# Mutating a nanobody against a Brevibacillus DUF2007 protein

The target was a DUF2007 domain-containing protein from Brevibacillus, possibly just one domain of it.

Target sequence: MLENKSVYYVTSWDDAAVYTRALEAMNIPHAVESPGSPLDLSEGQLAIVLPHLPARTHSKVRELFQGEGERYPD

Starting nanobody, numbered sequentially along the chain: QVQLVESGGGLVQPGRSLRLSCAASGYTISTQFMAWYRQAPGKQRELVASITPSGSTYYADSVKGRFTISRDNGKNTVYLQMNSLKPEDTAVYYCNVVAKGYWGQGTQVTVSS

Co-folded model of the target and the binder:
């Protein structure tokens, strides 16, 4: 289970695999979440959830997804 | 009008090498998250390799150690160097800009005695 969830990125099932393989290769901790609580995702979507990360690593994630992501709900 | 054009495919004997190119026009791909996929007849398309904007790479287990993905920022082009080719590498190879819906038409690679 991923601790200290910070941000998430919504993606399709097909793209999720490409992103997770990249994150694994970069040794960046993450989790994949399906539609449901606490994230209100549509069918066919997945969330890639990141913990709080050091600034340098966070920059790599922003580059990978070309965006800031969404704040993970408390 | 975004266009991705794969080239460099062909018929080669097992153990030989090929270098695939993916050249883009109408879109800058030199700093994008890029992927190579392949699809053999009757099989699902599979991810072969990817390269992140920061330059980190991923390879499927079946090609690890034999294939190398790279990019040339000056040419707006991504490459797949394929060494030690095997019959199971036979497929149409596609390049793709991850999550942007841009795909090439594909280039055929056939590895056969």
């Amino acid at each position: 289970m991923l601790e200290n969830k910070s941000v998430y990125y919504v993606t399709s099932w097909d793209d999720a695999a490409v992103y997770t393989r990249a994150l694994e290769a970069m040794n960046i901790p993450h989790a994949v979440e399906s539609p449901g609580s606490p994230l209100d995702l549509s069918e066919g979507q997945l969330a890639i959830v990141l913990p709080h990360l050091p600034a340098r690593t966070h920059s790599k994630v922003r580059e990978l997804f070309q965006g800031e992501g969404e704040r993970y709900p408390d | 009008q975004v266009q991705l054009v794969e080239s460099g495919g062909g018929l080669v004997q097992p153990g030989r090498s090929l270098r695939l190119s993916c050249a883009a026009s109408g879109y800058t791909i030199s700093t994008q998250f890029m992927a190579w996929y392949r699809q053999a007849p009757g099989k699902q398309r599979e991810l072969v390799a990817s390269i992140t904007p920061s330059g980190s790479t991923y390879y499927a287990d079946s090609v690890k150690g034999r294939f190398t993905i790279s990019r040339d920022n000056g040419k707006n082009t991504v490459y797949l160097q394929m060494n030690s080719l095997k019959p199971e590498d036979t497929a149409v190879y596609y390049c793709n800009v991850v999550a942007k819906g841009y795909w090439g038409q594909g280039t055929q690679v056939t590895v056969s005695s």

All structures and binding outcomes here were computed, and none was measured.

## Phenylalanine 33 to valine

Against the starting design, phenylalanine 33 to valine likely lost heavily on binding. In the binder's CDR1, Phe33 had rested against the target's helical residues Val18, Tyr19, Ala22 and Leu64. With valine, no reliable pose emerged, perhaps because it was too short to span that hydrophobic patch.

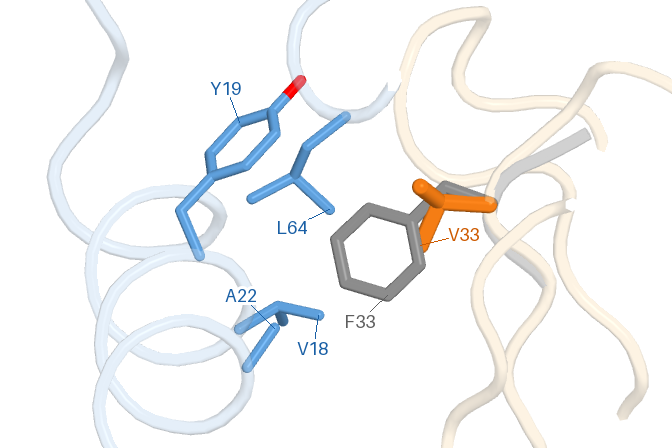
Phenylalanine 33 (gray, old) to valine (orange, new), laid onto the earlier pose beside target Val18, Tyr19, Ala22 and Leu64 (blue). Throughout, dashed lines are the polar contacts of just the one model drawn; the text goes by what most predictions agree on, which may be fewer bonds.

## Methionine 34 to isoleucine

Here methionine 34 to isoleucine raised predicted binding, and this candidate became the running best. Neither side chain at this CDR1 position touched the target consistently, so the contacts did not explain the gain.

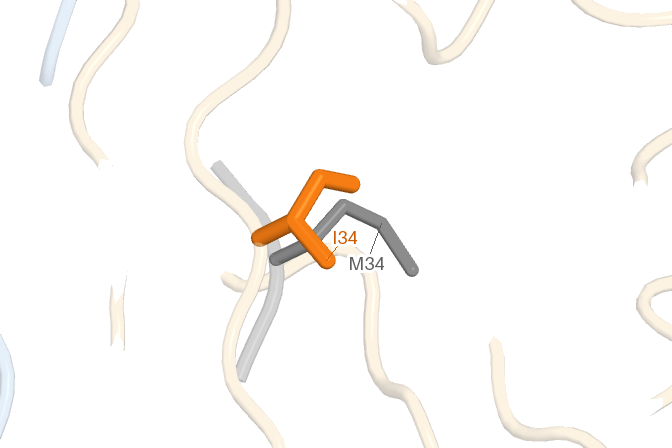
Methionine 34 to isoleucine, with no target residue near enough to draw.

## Threonine 31 to asparagine, glutamine 32 to tryptophan, tyrosine 59 to glutamine

From what the model said, threonine 31 to asparagine, glutamine 32 to tryptophan and tyrosine 59 to glutamine likely diminished binding greatly. In CDR1, Asn31 gained a backbone hydrogen bond to the target's loop residue Gln66, and Trp32 leaned on Gln66 where glutamine had only grazed it. Position 59 in CDR2 had no lasting contact either way. The added contacts left the loss unexplained.

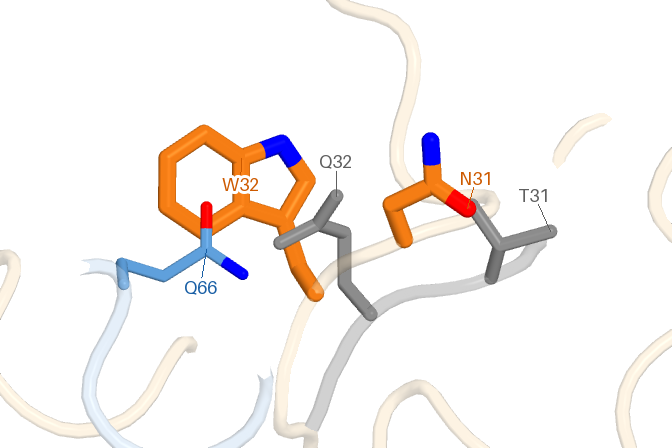
Threonine 31 to asparagine and glutamine 32 to tryptophan, beside target Gln66.

## Threonine 52 to valine

According to the structural model, threonine 52 to valine sharply decreased binding to the target. Thr52 in CDR2 had sat against target Ala22, Met26 and Leu64, whereas valine only brushed Leu64.

The binder shifted, and its Phe33, Pro53 and Ser56 lost contact with Ala22, Leu64 and Met26, respectively. Its Tyr58 reached Ala22, while framework Tyr37 and Arg45 formed a hydrogen bond and a salt bridge with target Asp14. Valine is about the size of threonine, so the missing hydroxyl may have mattered for seating the loop.

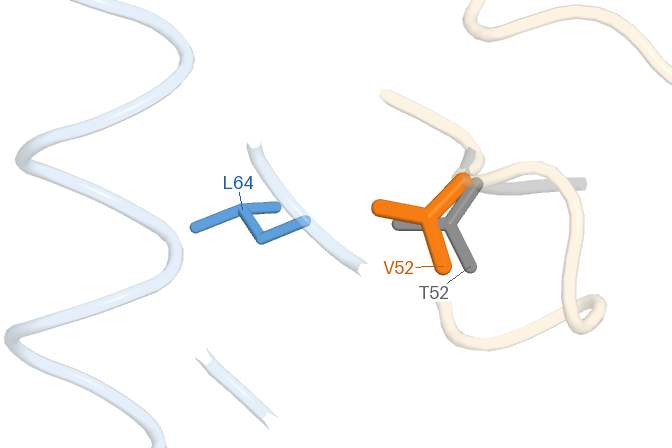
Threonine 52 to valine near target Leu64, with the old binder laid onto the new pose.

## Threonine 31 to asparagine, glutamine 32 to tryptophan

Against the running best, threonine 31 to asparagine with glutamine 32 to tryptophan likely lost on binding by a wide margin. Asn31 again made its backbone hydrogen bond to target Gln66, while Trp32 had only the marginal contact that glutamine had. The pair therefore fared badly even without the mutation at 59, for no reason evident in the contacts.

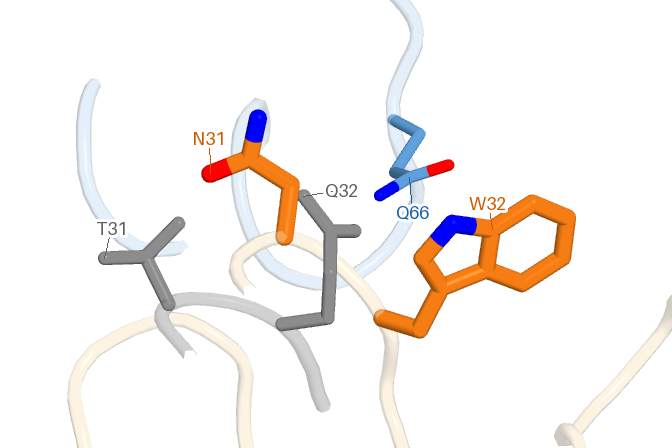
The threonine 31 to asparagine and glutamine 32 to tryptophan pair, with target Gln66.

## Threonine 31 to asparagine, glutamine 32 to tryptophan, serine 50 to alanine

Here threonine 31 to asparagine, glutamine 32 to tryptophan and serine 50 to alanine raised predicted binding, and all three were carried forward. Only Ala50 distinguished this candidate from the previous one, so it earned the credit in this background. Serine at this CDR2 position had made no stable contact, but alanine met target Val18, plausibly a better match for that nonpolar side chain.

The pose moved, leaving Asn31 and Trp32 off the target. Binder Phe33, Thr52 and Pro53 lost Ala22, Leu64 and Glu63, respectively, while Tyr37 and Arg45 engaged Asp14. Similar Asp14 contacts had appeared with Val52, so they were no guarantee of improvement.

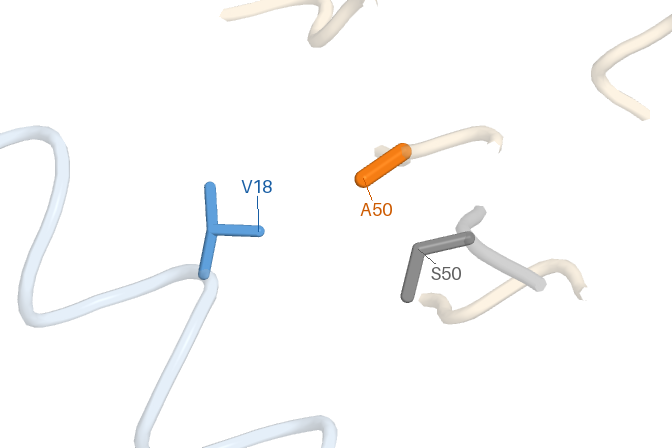
Serine 50 to alanine beside target Val18.

## Serine 54 to aspartate, tyrosine 58 to phenylalanine, alanine 99 to proline

From what the model said, serine 54 to aspartate, tyrosine 58 to phenylalanine and alanine 99 to proline likely diminished binding severely, leaving no dependable pose. In CDR2, Ser54 had skimmed target Glu63, and Tyr58 had covered Ala22 and Ala25. In CDR3, the Ala99 backbone had hydrogen-bonded to target Asp15. Aspartate might have repelled Glu63, and proline has no backbone NH to donate, but neither effect was isolated.

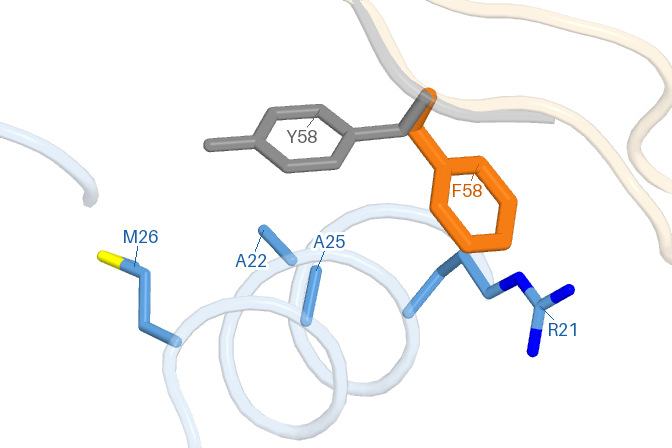
Tyrosine 58 to phenylalanine, laid onto the earlier pose near target Arg21, Ala22, Ala25 and Met26.

## Serine 54 to aspartate, tyrosine 58 to tryptophan, valine 98 to leucine

According to the structural model, serine 54 to aspartate, tyrosine 58 to tryptophan and valine 98 to leucine greatly decreased binding. The complex could not be placed with confidence. Val98 in CDR3 had nestled against target Asp15, Val18 and Tyr19, where leucine may have been too long. The bulkier ring at 58 and the acid near Glu63 were also suspects.

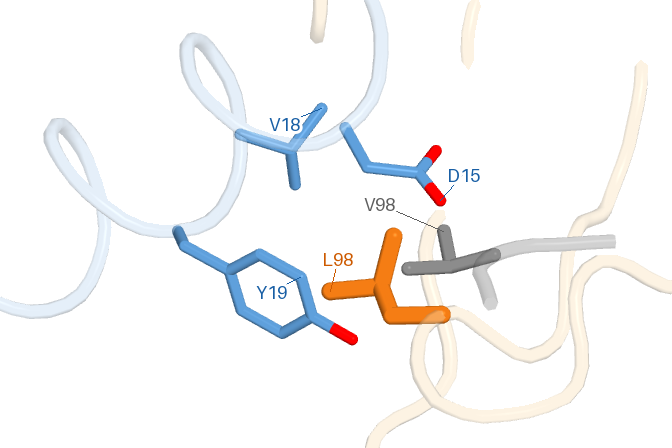
Valine 98 to leucine, with target Asp15, Val18 and Tyr19.

## Phenylalanine 33 to isoleucine, tyrosine 59 to phenylalanine

Against the running best, phenylalanine 33 to isoleucine with tyrosine 59 to phenylalanine likely won on binding, and both were kept. Phe33 had pressed on target Val18 and Leu64, whereas isoleucine touched these and Tyr19 only lightly. Position 59 retained its backbone hydrogen bond to target Arg21, which needs no side-chain hydroxyl. Binder Asn31 regained its bond to Gln66, and Val98 lost Val18. These mixed changes offered no clear explanation.

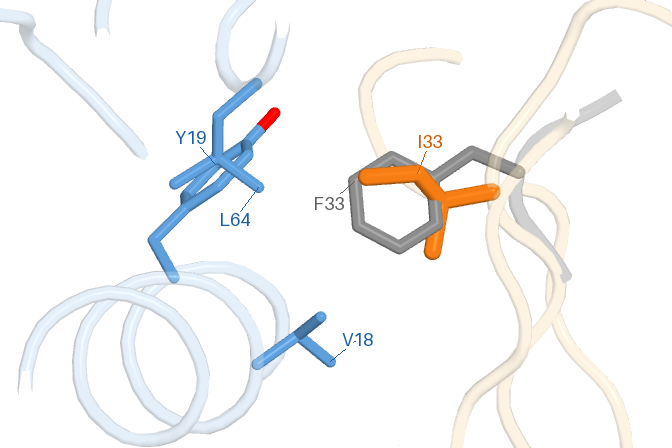
Phenylalanine 33 to isoleucine, with target Val18, Tyr19 and Leu64.

## Tryptophan 32 to glutamine, isoleucine 33 to leucine

Here tryptophan 32 to glutamine and isoleucine 33 to leucine raised predicted binding, giving a new running best. The restored Gln32 lay against target Gln66, as tryptophan had, and added a hydrogen bond. Leu33 made full contact with Val18, Tyr19, Ala22 and Leu64. Leucine branches farther from the backbone than isoleucine and may have fitted the patch better, though the two mutations were not separated.

As the pose adjusted, binder Asn31 reached Glu63, and Thr52 regained Ala22 and Met26. Framework Tyr37 and Leu47 gave up target Asp14 and Ala17, respectively.

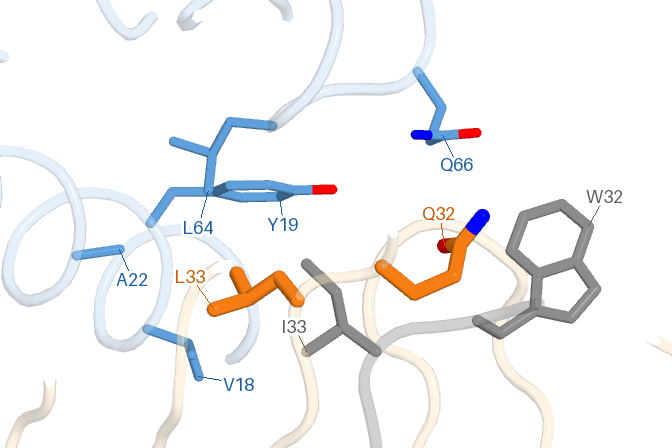
Tryptophan 32 to glutamine and isoleucine 33 to leucine, with target Val18, Tyr19, Ala22, Leu64 and Gln66.

## Alanine 35 to leucine, proline 53 to arginine, tyrosine 58 to threonine

From what the model said, alanine 35 to leucine, proline 53 to arginine and tyrosine 58 to threonine likely weakened binding drastically. No convincing pose remained. Ala35 in CDR1 had just reached target Val18, Pro53 had rested on Glu63, and Tyr58 had lain along Arg21 and hydrogen-bonded to it. Crowding at 35, a looser CDR2 or loss of the ring could each have contributed.

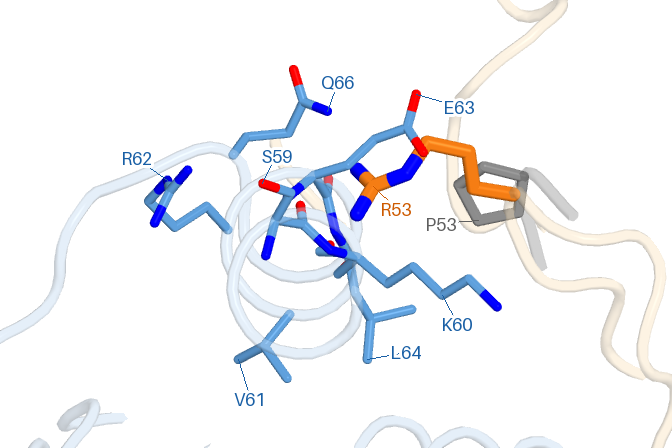
Proline 53 to arginine, laid onto the earlier pose beside target Ser59 through Leu64 and Gln66.

## Threonine 52 to isoleucine, serine 56 to aspartate, alanine 99 to glycine

According to the structural model, threonine 52 to isoleucine, serine 56 to aspartate and alanine 99 to glycine decreased binding substantially. Ile52 kept target Met26 but lost Ala22 and Leu64, and Asp56 lost serine's contact with Ala25. Gly99 traded contact with Gln66 for a backbone hydrogen bond to Asp15. Binder residues 31 to 33 also each lost some packing. The result echoed Val52, although the blame could not be assigned to one mutation.

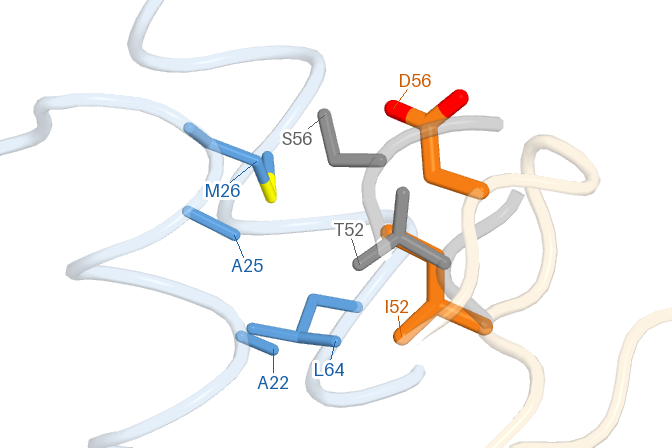
Threonine 52 to isoleucine and serine 56 to aspartate, with target Ala22, Ala25, Met26 and Leu64.

## Asparagine 31 to histidine, leucine 33 to serine

Against the running best, asparagine 31 to histidine with leucine 33 to serine likely lost badly on binding. The nanobody docked differently. Position 31 left target Glu63 and Gln66 to graze Asp14, and Ser33 hydrogen-bonded to the Asp14 backbone instead of covering the hydrophobic patch. A small polar residue probably could not anchor there, though histidine may also have contributed.

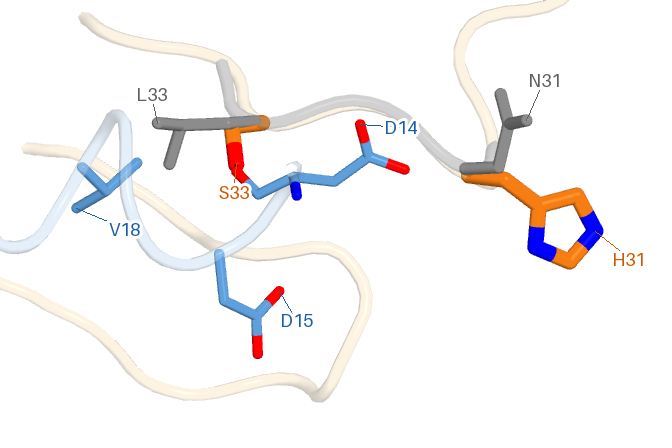
Asparagine 31 to histidine and leucine 33 to serine near target Asp14, Asp15 and Val18, with the old binder laid onto the new pose.

## Alanine 50 to leucine, valine 98 to methionine

Here alanine 50 to leucine and valine 98 to methionine lowered predicted binding steeply and left the pose uncertain. Ala50 had been in slight contact with target Val18, which Val98 also touched along with Asp15 and Tyr19. Two longer side chains may have overfilled the space around that helix.

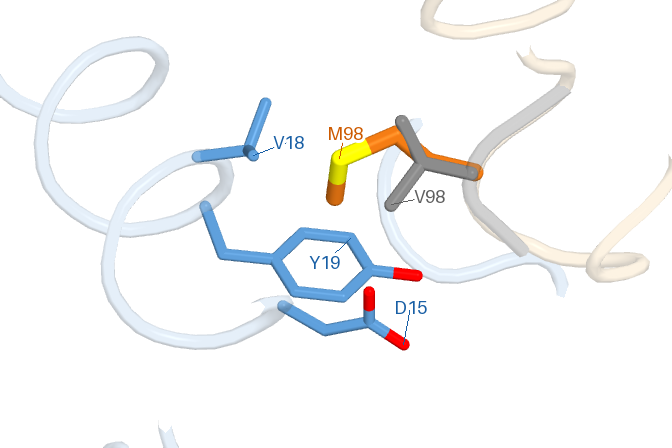
Valine 98 to methionine, laid onto the earlier pose with target Asp15, Val18 and Tyr19.

## Glutamine 32 to aspartate, tyrosine 58 to histidine, alanine 99 to proline

From what the model said, glutamine 32 to aspartate, tyrosine 58 to histidine and alanine 99 to proline likely diminished binding greatly, with no trustworthy pose. Gln32 and Ala99 had both contacted target Gln66, and Tyr58 had held Arg21. The shorter aspartate and histidine may have fallen short of their hydrogen-bond partners, while proline may have distorted CDR3.

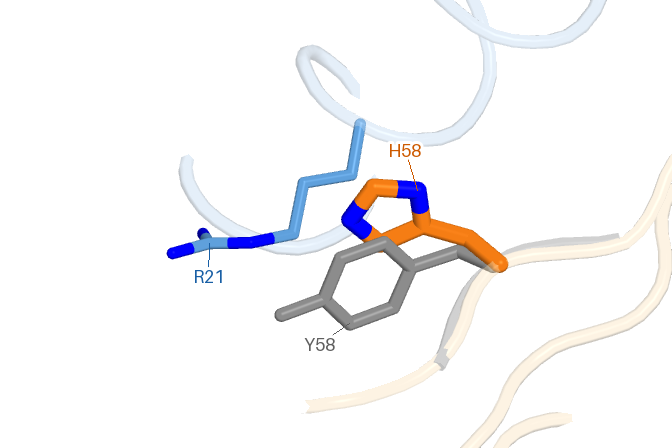
Tyrosine 58 to histidine, laid onto the earlier pose beside target Arg21.

## Glutamine 32 to leucine, proline 53 to glutamine, valine 98 to leucine

According to the structural model, glutamine 32 to leucine, proline 53 to glutamine and valine 98 to leucine strongly decreased binding. Again, no arrangement was reliable. Leucine's side chain could not replace the Gln32 hydrogen bond to target Gln66, and glutamine removed the rigid ring beside Glu63. Leu98 may also have crowded Asp15, Val18 and Tyr19.

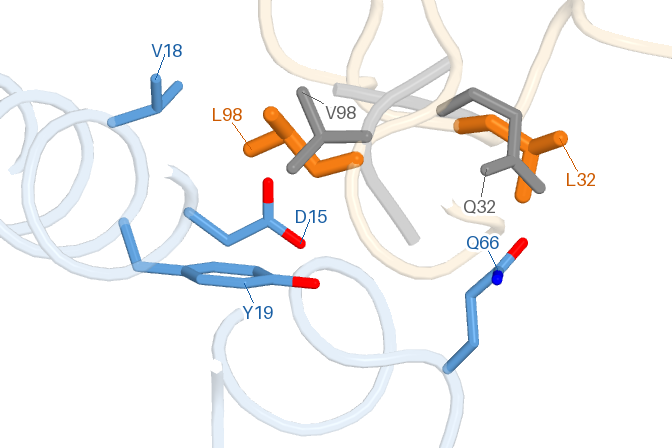
Glutamine 32 to leucine and valine 98 to leucine, with target Asp15, Val18, Tyr19 and Gln66.

## Asparagine 31 to arginine, tyrosine 58 to phenylalanine, valine 98 to threonine

Against the running best, asparagine 31 to arginine, tyrosine 58 to phenylalanine and valine 98 to threonine likely lost on binding, by a clear but not drastic margin. Arg31 kept asparagine's contacts and added a salt bridge to target Glu63. Phe58 spread over Val18, Arg21, Ala22 and Ala25 but lost the hydrogen bond to Arg21, and Thr98 kept valine's partners. Binder Pro53 gained Leu64, and Phe59 gained a backbone bond to Arg21. Losing the tyrosine hydroxyl or placing a polar group beside Val18 may have outweighed those additions.

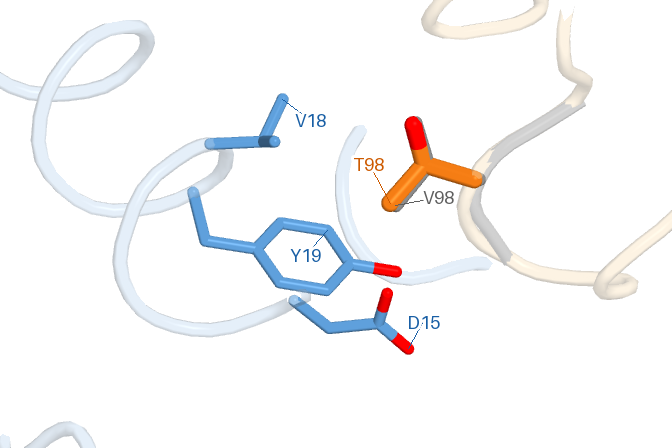
Valine 98 to threonine, with target Asp15, Val18 and Tyr19.

## The best design and what the target wants

The best design was the candidate that introduced Gln32 and Leu33 together. It differed from the start by Asn31, Leu33, Ile34, Ala50 and Phe59, had a confidently modelled interface, and was predicted to bind far better.

Final sequence: QVQLVESGGGLVQPGRSLRLSCAASGYTISNQLIAWYRQAPGKQRELVAAITPSGSTYFADSVKGRFTISRDNGKNTVYLQMNSLKPEDTAVYYCNVVAKGYWGQGTQVTVSS

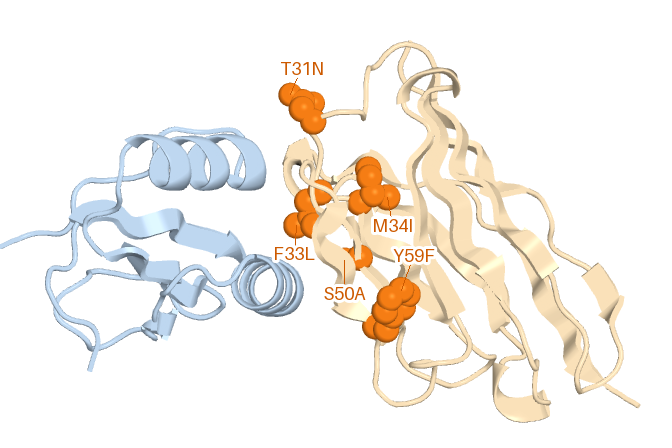
The final complex, with the target pale blue, the binder pale orange and side chains that differ from the start as orange spheres.

The predictions favored a sizeable hydrophobic residue at binder position 33, with leucine covering target Val18, Tyr19, Ala22 and Leu64. Around Val18, they favored compact Ala50 and Val98 alongside framework Leu47. Thr52 met Ala22, Met26 and Leu64, with Pro53 on Glu63 and Ser56 on Ala25. Gln32 and the Asn31 backbone supplied hydrogen bonds to Gln66, with Ala99 alongside, and Tyr58 supplied one to Arg21. Ile34 helped without touching the target.

The predictions argued most directly against valine at 33 or 52. From combined mutations only, they also disfavored serine at 33, longer side chains at 35, 50 or 98, aspartate at 54 or 56, proline at 99, and replacing Pro53 or Tyr58. Overall, they favored a snug nonpolar fit against the target's helices, edged by hydrogen bonds, and an extra salt bridge alone was no sign of a better design.